Side-chain swaps in a nanobody against a Vibrio enzyme

The target was a Vibrio enzyme that generates urea and glyoxylate. All structures and binding effects below were computed, and none was measured.

Target sequence: MKTLELEPLTKSGFEPFGEVIETEESDFFFINSESGQRFHGLGEVSVEDDTNPLISIVRAKGVSSSIKIDLLEKHPIGSQAFFPLNGERFIVVVAEGGDEIDESTIKAFVSNGKQGVNYRQNAWHYLLFAWNKDTDFLTVDRAGEDNCIVRHLSEEFIIQL

Starting nanobody: QVQLVESGGGVVQAGGSLRLSCAASGSGVRIYSMAWYRQAPGNVRRLVAAINLGSGSTNYEDSVRGRFTISRDNAENTVSLQMNSLKPEDTAIYYCNVVASRRGSQIAFRSWGQGTQVTVSS

Predicted structure:
Amino acid sequence: MKTLELEPLTKSGFEPFGEVIETEESDFFFINSESGQRFHGLGEVSVEDDTNPLISIVRAKGVSSSIKIDLLEKHPIGSQAFFPLNGERFIVVVAEGGDEIDESTIKAFVSNGKQGVNYRQNAWHYLLFAWNKDTDFLTVDRAGEDNCIVRHLSEEFIIQL
Amino acid sequence: QVQLVESGGGVVQAGGSLRLSCAASGSGVRIYSMAWYRQAPGNVRRLVAAINLGSGSTNYEDSVRGRFTISRDNAENTVSLQMNSLKPEDTAIYYCNVVASRRGSQIAFRSWGQGTQVTVSS
């Protein structure tokens, strides 16, 4: 069993897996006679079939003990975005790979409380969980079925919380 | 929600065989993966074998490869673990695990069985 160290969630570090949704150091333009700022195109929603993307809220119970990472999932038909609604930090675990997971690339990122993620289609990631505090996540992903592939890892990893 | 019923555990002599079974039930869910984990006393729970219910792809821990076989019974949402050439080191509580989602949702969740004891005497 190996320990995963938490890395700060950054756009450059997360780039193989998707987009980081944040306003800090993101481009914007003014709207409405400069009464607003639009931070445009922070992530792109993909849906590869004729279903629609849905806007949902996931209410997740907080986890404060260590967490074991023994599998990852991916979504072959669409992207999946999560943004915490109460300014909470959260952890994402990702790895590179195609049909099989490249376990040498597994990483754990921790958000700074002002960030969300949009997992790109086919990005390997761990199931959503909340860190410490119960957290509501604004969620954008496709409607429909048959959009989940699960692979168990050959080695188990642990995150000390 | 998914309910899991495990069976088939027991006591067997080294070199013997056992067959574990896990039946999953739940209304309005899609099950993507079923797996067996085991936990020996004083150790962490770890993967033994897994099967993807869509593709049929399987994954095995190295120490059981060639001795254990995971298979599905599609008519009953049941997976089995055939355990041959059992060794004392295989003694553990064996747990069934599923990864599932509610139909129409992309949010997966896990469910665990209660565990079934397997004891291999020398």

Residues are numbered sequentially along each chain, not by an antibody scheme. In the starting pose, the nanobody's A35, Y37, L47 and A50 gathered around the target's H152, while Y32, S33 and V99 covered the target's C148 and V150. In CDR3, Q106 hydrogen-bonded to the target's Q80, R142, G144 and N147, and I107 rested on its V58 and F82. The binder's R30, R103 and R110 formed salt bridges with the target's D146, E145 and D70, respectively.

Trial 1 was R30T/V99T, and our model estimated that it left binding about the same. In CDR1, T30 gave up the salt bridge to the target's D146, suggesting that this charge pair contributed little. In CDR3, threonine, shaped much like valine, still lay against the target's V150. The starting design remained the running best.

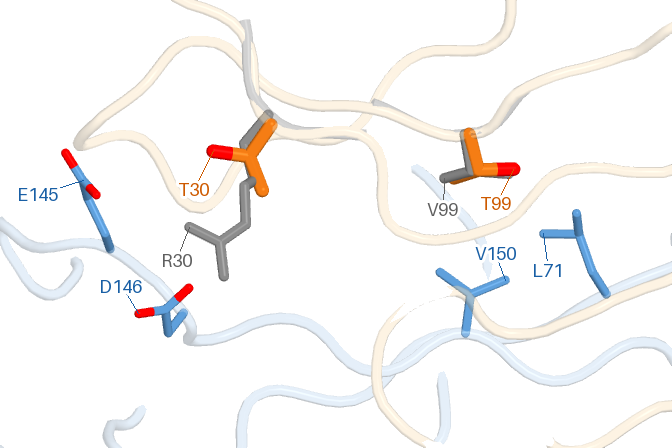
R30T/V99T near the target's D146 and V150, with old side chains gray, new ones orange and target residues blue. These views use one predicted model apiece and draw its polar contacts as dashes; the description keeps to bonds found in a majority of the models.

In trial 2, the Q106Y/I107S variant's affinity was estimated to be lower than that of the running best. It could not be placed reliably on the target, so its contacts offered no explanation. The swaps removed both a well-connected glutamine and the isoleucine covering the target's hydrophobic V58 and F82, and either could have mattered.

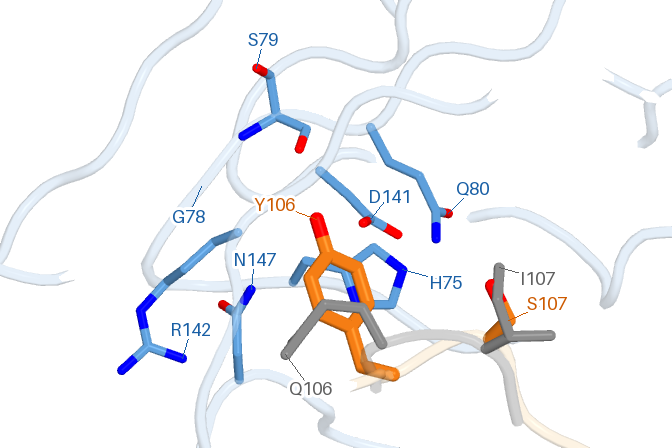
Q106Y/I107S with the target's Q80, D141, R142 and N147.

Trial 3, A50Q/G104V, made for a much worse predicted binder, again with an uncertain pose. A50 in CDR2 had sat against the target's H152, where glutamine may not have had room. G104 had only grazed the target's A143 to E145, but branched valine could have restricted the CDR3 backbone.

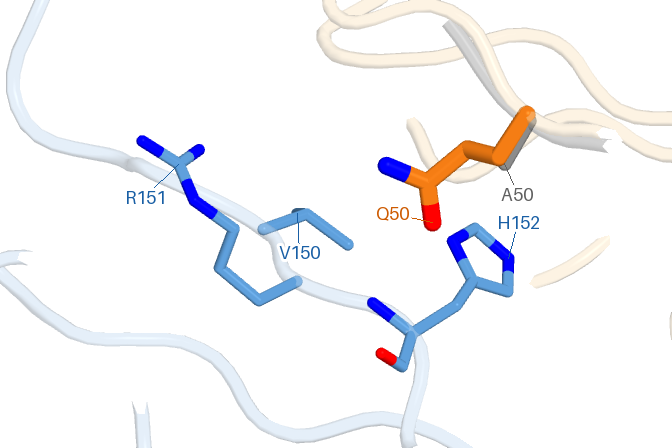
A50Q, laid onto the earlier design's pose, beside the target's V150, R151 and H152.

For trial 4, modeling suggested that the binder lost affinity upon S105T/Q106Y/I107N. T105 stayed as peripheral as the serine. Y106 kept much of the glutamine's network and reached the target's H75, but lost the backbone hydrogen bond to Q80. N107 only skimmed the target's V58 and F82, plausibly because a polar amide was a poor cover for that greasy patch.

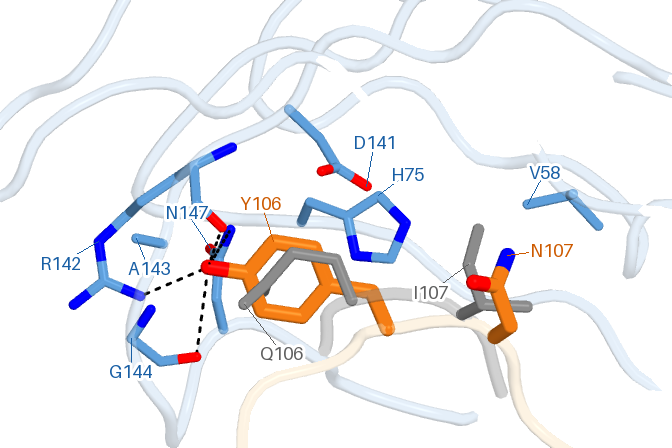
Q106Y/I107N with the target's V58, H75, D141, R142 and N147.

In trial 5, the N52Y/G104N variant's predicted grip was tighter than before. N52 in CDR2 had hardly reached the target, whereas tyrosine lay along its V150, R151 and H152 and hydrogen-bonded to the H152 backbone. N104 settled against the target's G144 and made a backbone hydrogen bond to E145. Both swaps turned marginal positions into real contacts, so either could have helped. This variant became the running best.

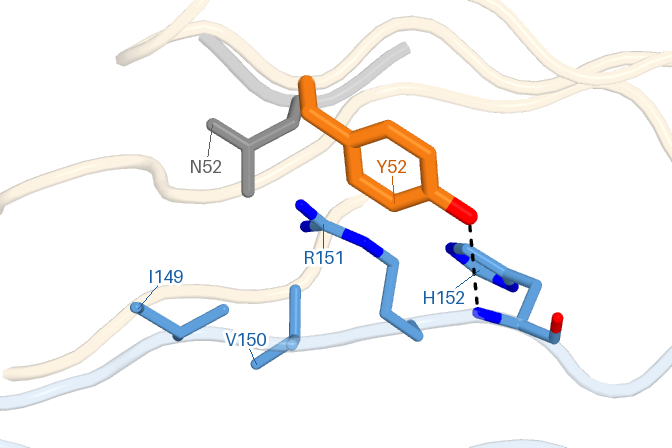
N52Y beside the target's I149, V150, R151 and H152.

Trial 6 was Y32F/A108S/R110Q, which our model estimated to boost binding. F32 kept its contact with the target's C148, though not V150. S108 added a hydrogen bond to the target's E73, which alanine's side chain could not offer. Q110 preserved the arginine's contacts with the target's L71, L127 and Y126 but gave up the D70 salt bridge, which the framework's R45 took over. The new hydrogen bond may thus have come at little electrostatic cost. All three swaps were carried forward.

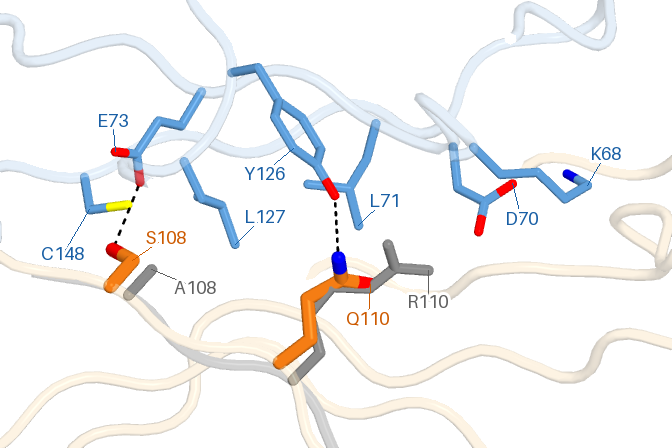
A108S/R110Q among the target's D70, L71, E73, Y126 and L127.

In trial 7, the R103S/N104G/Q106Y variant's affinity was estimated to be far below that of the running best. S103 lost the salt bridge to the target's E145, and G104 lost the backbone hydrogen bond to the same residue. Y106 made extensive contact with the target's R142 to G144 but again let go of Q80. Those contacts apparently could not make up for the lost anchors.

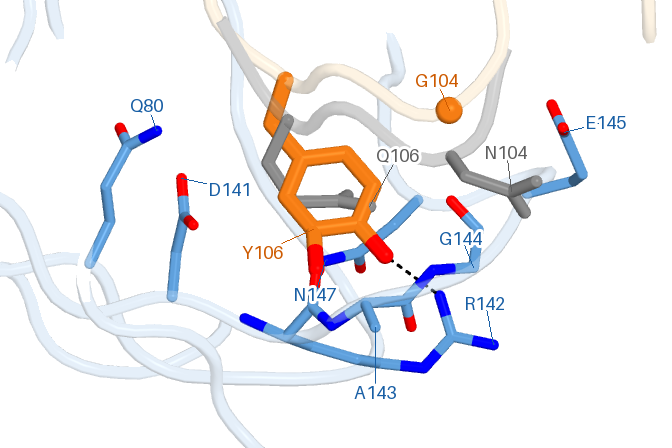
N104G/Q106Y with the target's Q80, R142, A143, G144 and E145.

Trial 8, V99W/Q106T, made for a much worse binder in the predictions. W99 extended beyond the target's L71 and V150 to L127 and E73, hydrogen-bonding to the latter. T106 was left with a hydrogen bond to the target's D141 in place of the glutamine's network, and the binder's R103 and N104 loosened from E145. Threonine was probably too short, although the bulky tryptophan could also have displaced CDR3.

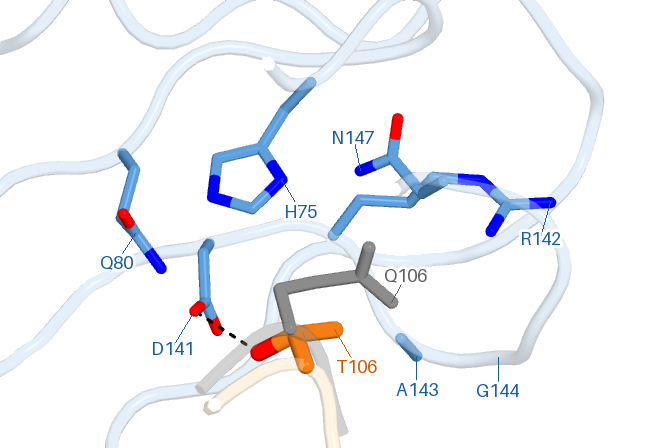
Q106T near the target's Q80, D141, R142, G144 and N147.

In trial 9, modeling suggested that Y52M/V99A cost the binder affinity. M52 still met the target's V150 but lost the tyrosine's contacts with R151 and H152, including the hydrogen bond. A99 also kept V150 but fell short of the target's L71. Both swaps thinned the cover over this surface, a likely reason for the decline.

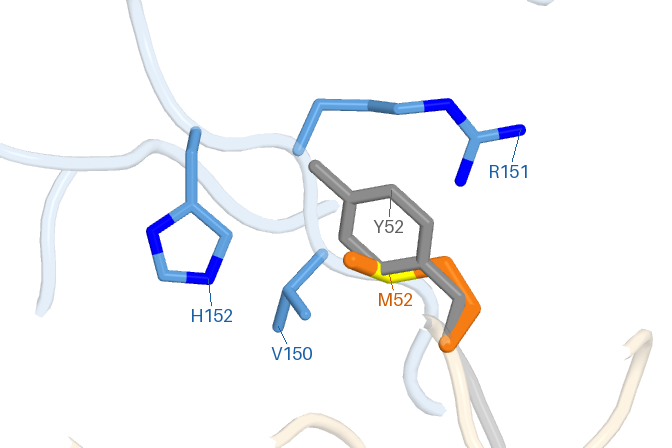
Y52M beside the target's V150, R151 and H152.

In trial 10, the S33T/Y52D variant's predicted grip was about as tight as before. T33 retained the serine's contact with the target's V150 and its hydrogen bond to H152, while leaning more on H152. D52 traded the tyrosine's broad contact for a salt bridge with the target's R151. A complementary charge seemed a workable alternative to the ring, at least alongside T33. The running best stayed as it was.

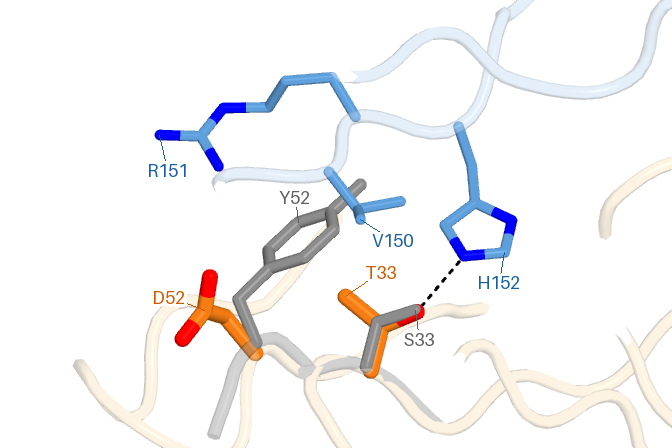
S33T/Y52D with the target's V150, R151 and H152.

Trial 11 was S55T/Q106H, and our model estimated that it strengthened binding. Position 55 in CDR2 had no lasting target contact before or after. H106 kept the hydrogen bonds to the target's Q80, R142 and G144, and exchanged D141 and N147 for close contact and hydrogen bonding with D146. The binder's R30, F32, S101 and N104 also engaged D146, although R30 lost its salt bridge and the hold on the target's E145 weakened. Histidine, a compact donor and acceptor, was the likelier cause, but it was not tested alone. This variant became the running best.

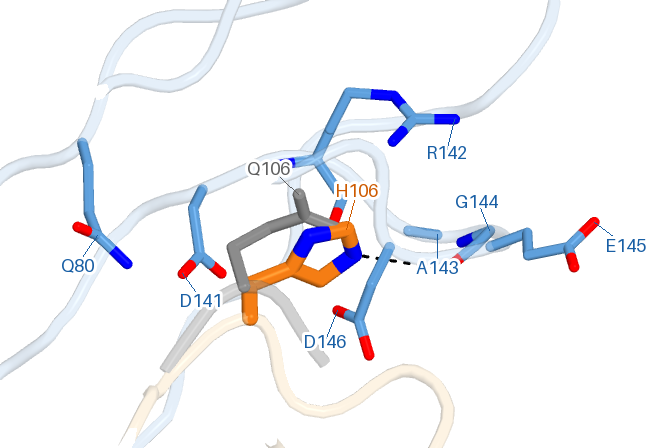
Q106H among the target's Q80, R142, G144 and D146.

In trial 12, the F32L/N104R variant's affinity was estimated to be much lower than that of the running best. L32 touched the target's C148 and V150 but no longer D146. R104 only brushed G144 and E145, forming no salt bridge despite the acidic target loop. The binder's R30 regained its salt bridge to D146, but S101 and position 104 lost their hydrogen bonds there, suggesting that the arrangement around D146 had unraveled.

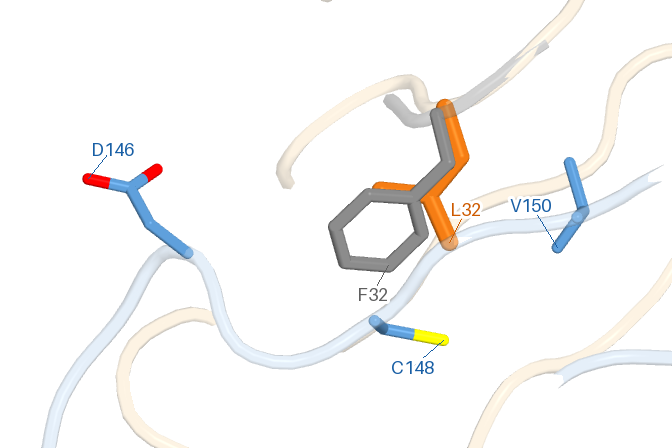
F32L near the target's D146, C148 and V150.

Trial 13, A50Q/N104K, also made for a far worse predicted binder. No dependable pose emerged to explain it. As in trial 3, glutamine may have crowded the target's H152, but position 104 changed both times, and lysine might equally have disturbed the asparagine's fit against the target's G144 and D146.

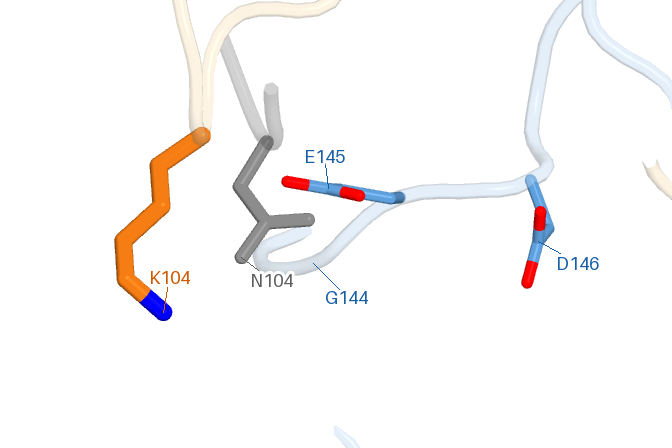
N104K beside the target's G144, E145 and D146.

In trial 14, modeling suggested that the binder lost much of its affinity upon S33L/S105Y. L33 touched the target's V150 and H152 but could not supply serine's hydrogen bond. The binder's Y37 and A50 stopped pressing against H152, as though the larger leucine had nudged that site apart. Y105, like the serine, stayed at the fringe of the target's D141 and D146.

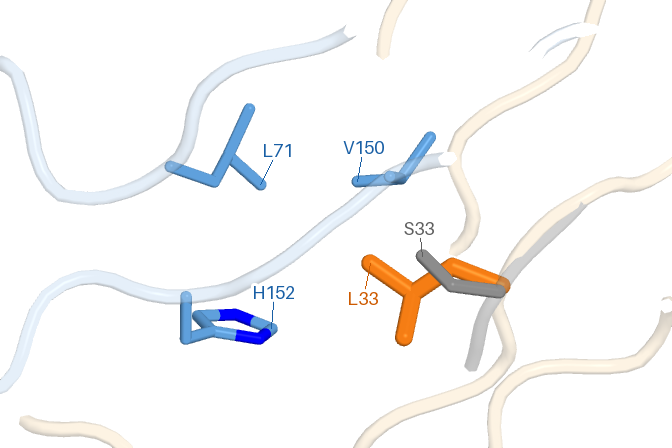
S33L with the target's L71, V150 and H152.

In trial 15, the H106Y/Q110E variant's predicted grip was far looser than before. Y106 lay on the target's A143 and G144 without any of the histidine's hydrogen bonds, and the binder's R30 and F32 lost contacts with D146. E110 kept the glutamine's contacts but put a negative charge near the target's D70. Lost bonding and charge repulsion could both have contributed.

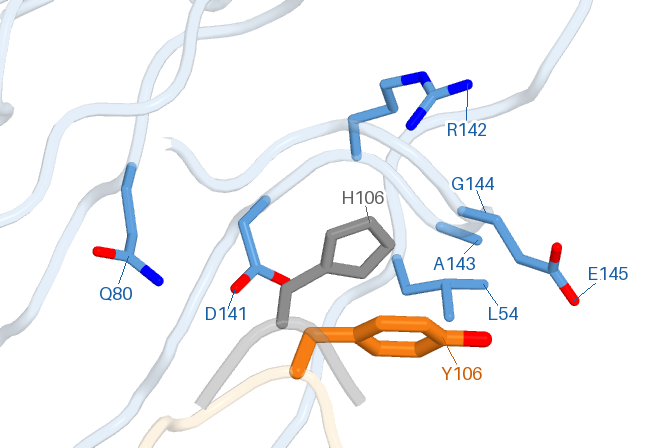
H106Y near the target's Q80, R142, A143 and G144.

Trial 16 was F32M/S108N, which our model estimated to diminish binding sharply. N108 still hydrogen-bonded to the target's E73 and lay closer against it. M32, like leucine earlier, met the target's C148 and V150 but left D146, and the binder's R30 and S101 again lost hydrogen bonds there. The repeated pattern hinted that an aromatic ring at 32 supported the D146 contacts.

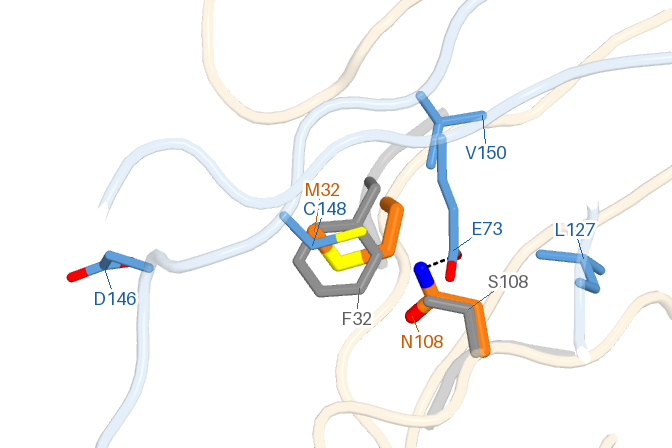
F32M/S108N with the target's E73, D146, C148 and V150.

In trial 17, the S33P/F109E variant's affinity was estimated to be far below that of the running best. P33 stayed against the target's V150 but lost the hydrogen bond to H152, and the binder's V99 slipped off L71. Position 109 only grazed the target's L127 either way, so direct contacts revealed little about that swap. Proline's rigidity or the new charge might have reshaped the loops.

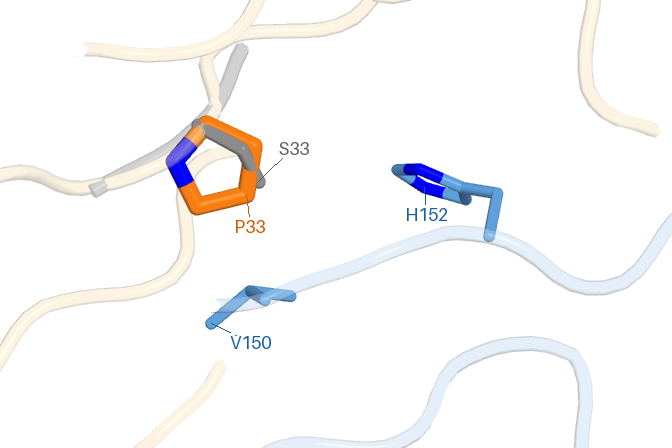
S33P beside the target's V150 and H152.

The overall best was the trial 11 design, carrying Y32F/N52Y/S55T/G104N/Q106H/A108S/R110Q. It was predicted to bind far better than the start, with a confidently modeled interface.

Final nanobody: QVQLVESGGGVVQAGGSLRLSCAASGSGVRIFSMAWYRQAPGNVRRLVAAIYLGTGSTNYEDSVRGRFTISRDNAENTVSLQMNSLKPEDTAIYYCNVVASRRNSHISFQSWGQGTQVTVSS

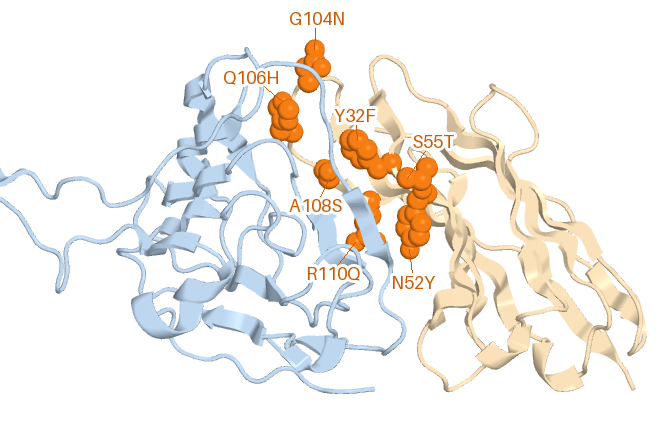
The final complex, with the target pale blue, the binder pale orange and side chains that differ from the start shown as orange spheres.

Because every trial combined swaps, the preferences at single positions remained inferences. Along the target's V150 to H152 strand, the predictions favored a small hydroxyl side chain at binder position 33, alanine at 50, and tyrosine at 52, with aspartate a possible alternative facing R151. The framework's A35, Y37 and L47 completed the H152 site, and a valine-sized residue suited 99.

At the target's R142 to D146 loop, they favored histidine at 106 and asparagine at 104, supported by R30, S101 and an aromatic ring at 32. Elsewhere they favored hydrophobic I107 over the target's V58 and F82, serine at 108 for E73, and neutral glutamine at 110, with R45 pairing with the target's D70.

The changes to avoid, by these predictions, were glutamine at 50, leucine or proline at 33, non-aromatic residues at 32, long basic residues at 104, tyrosine or threonine at 106, polar residues at 107, and a negative charge beside the target's D70. Overall, the modeled target preferred well-fitted hydrogen bonds and snug packing to added bulk.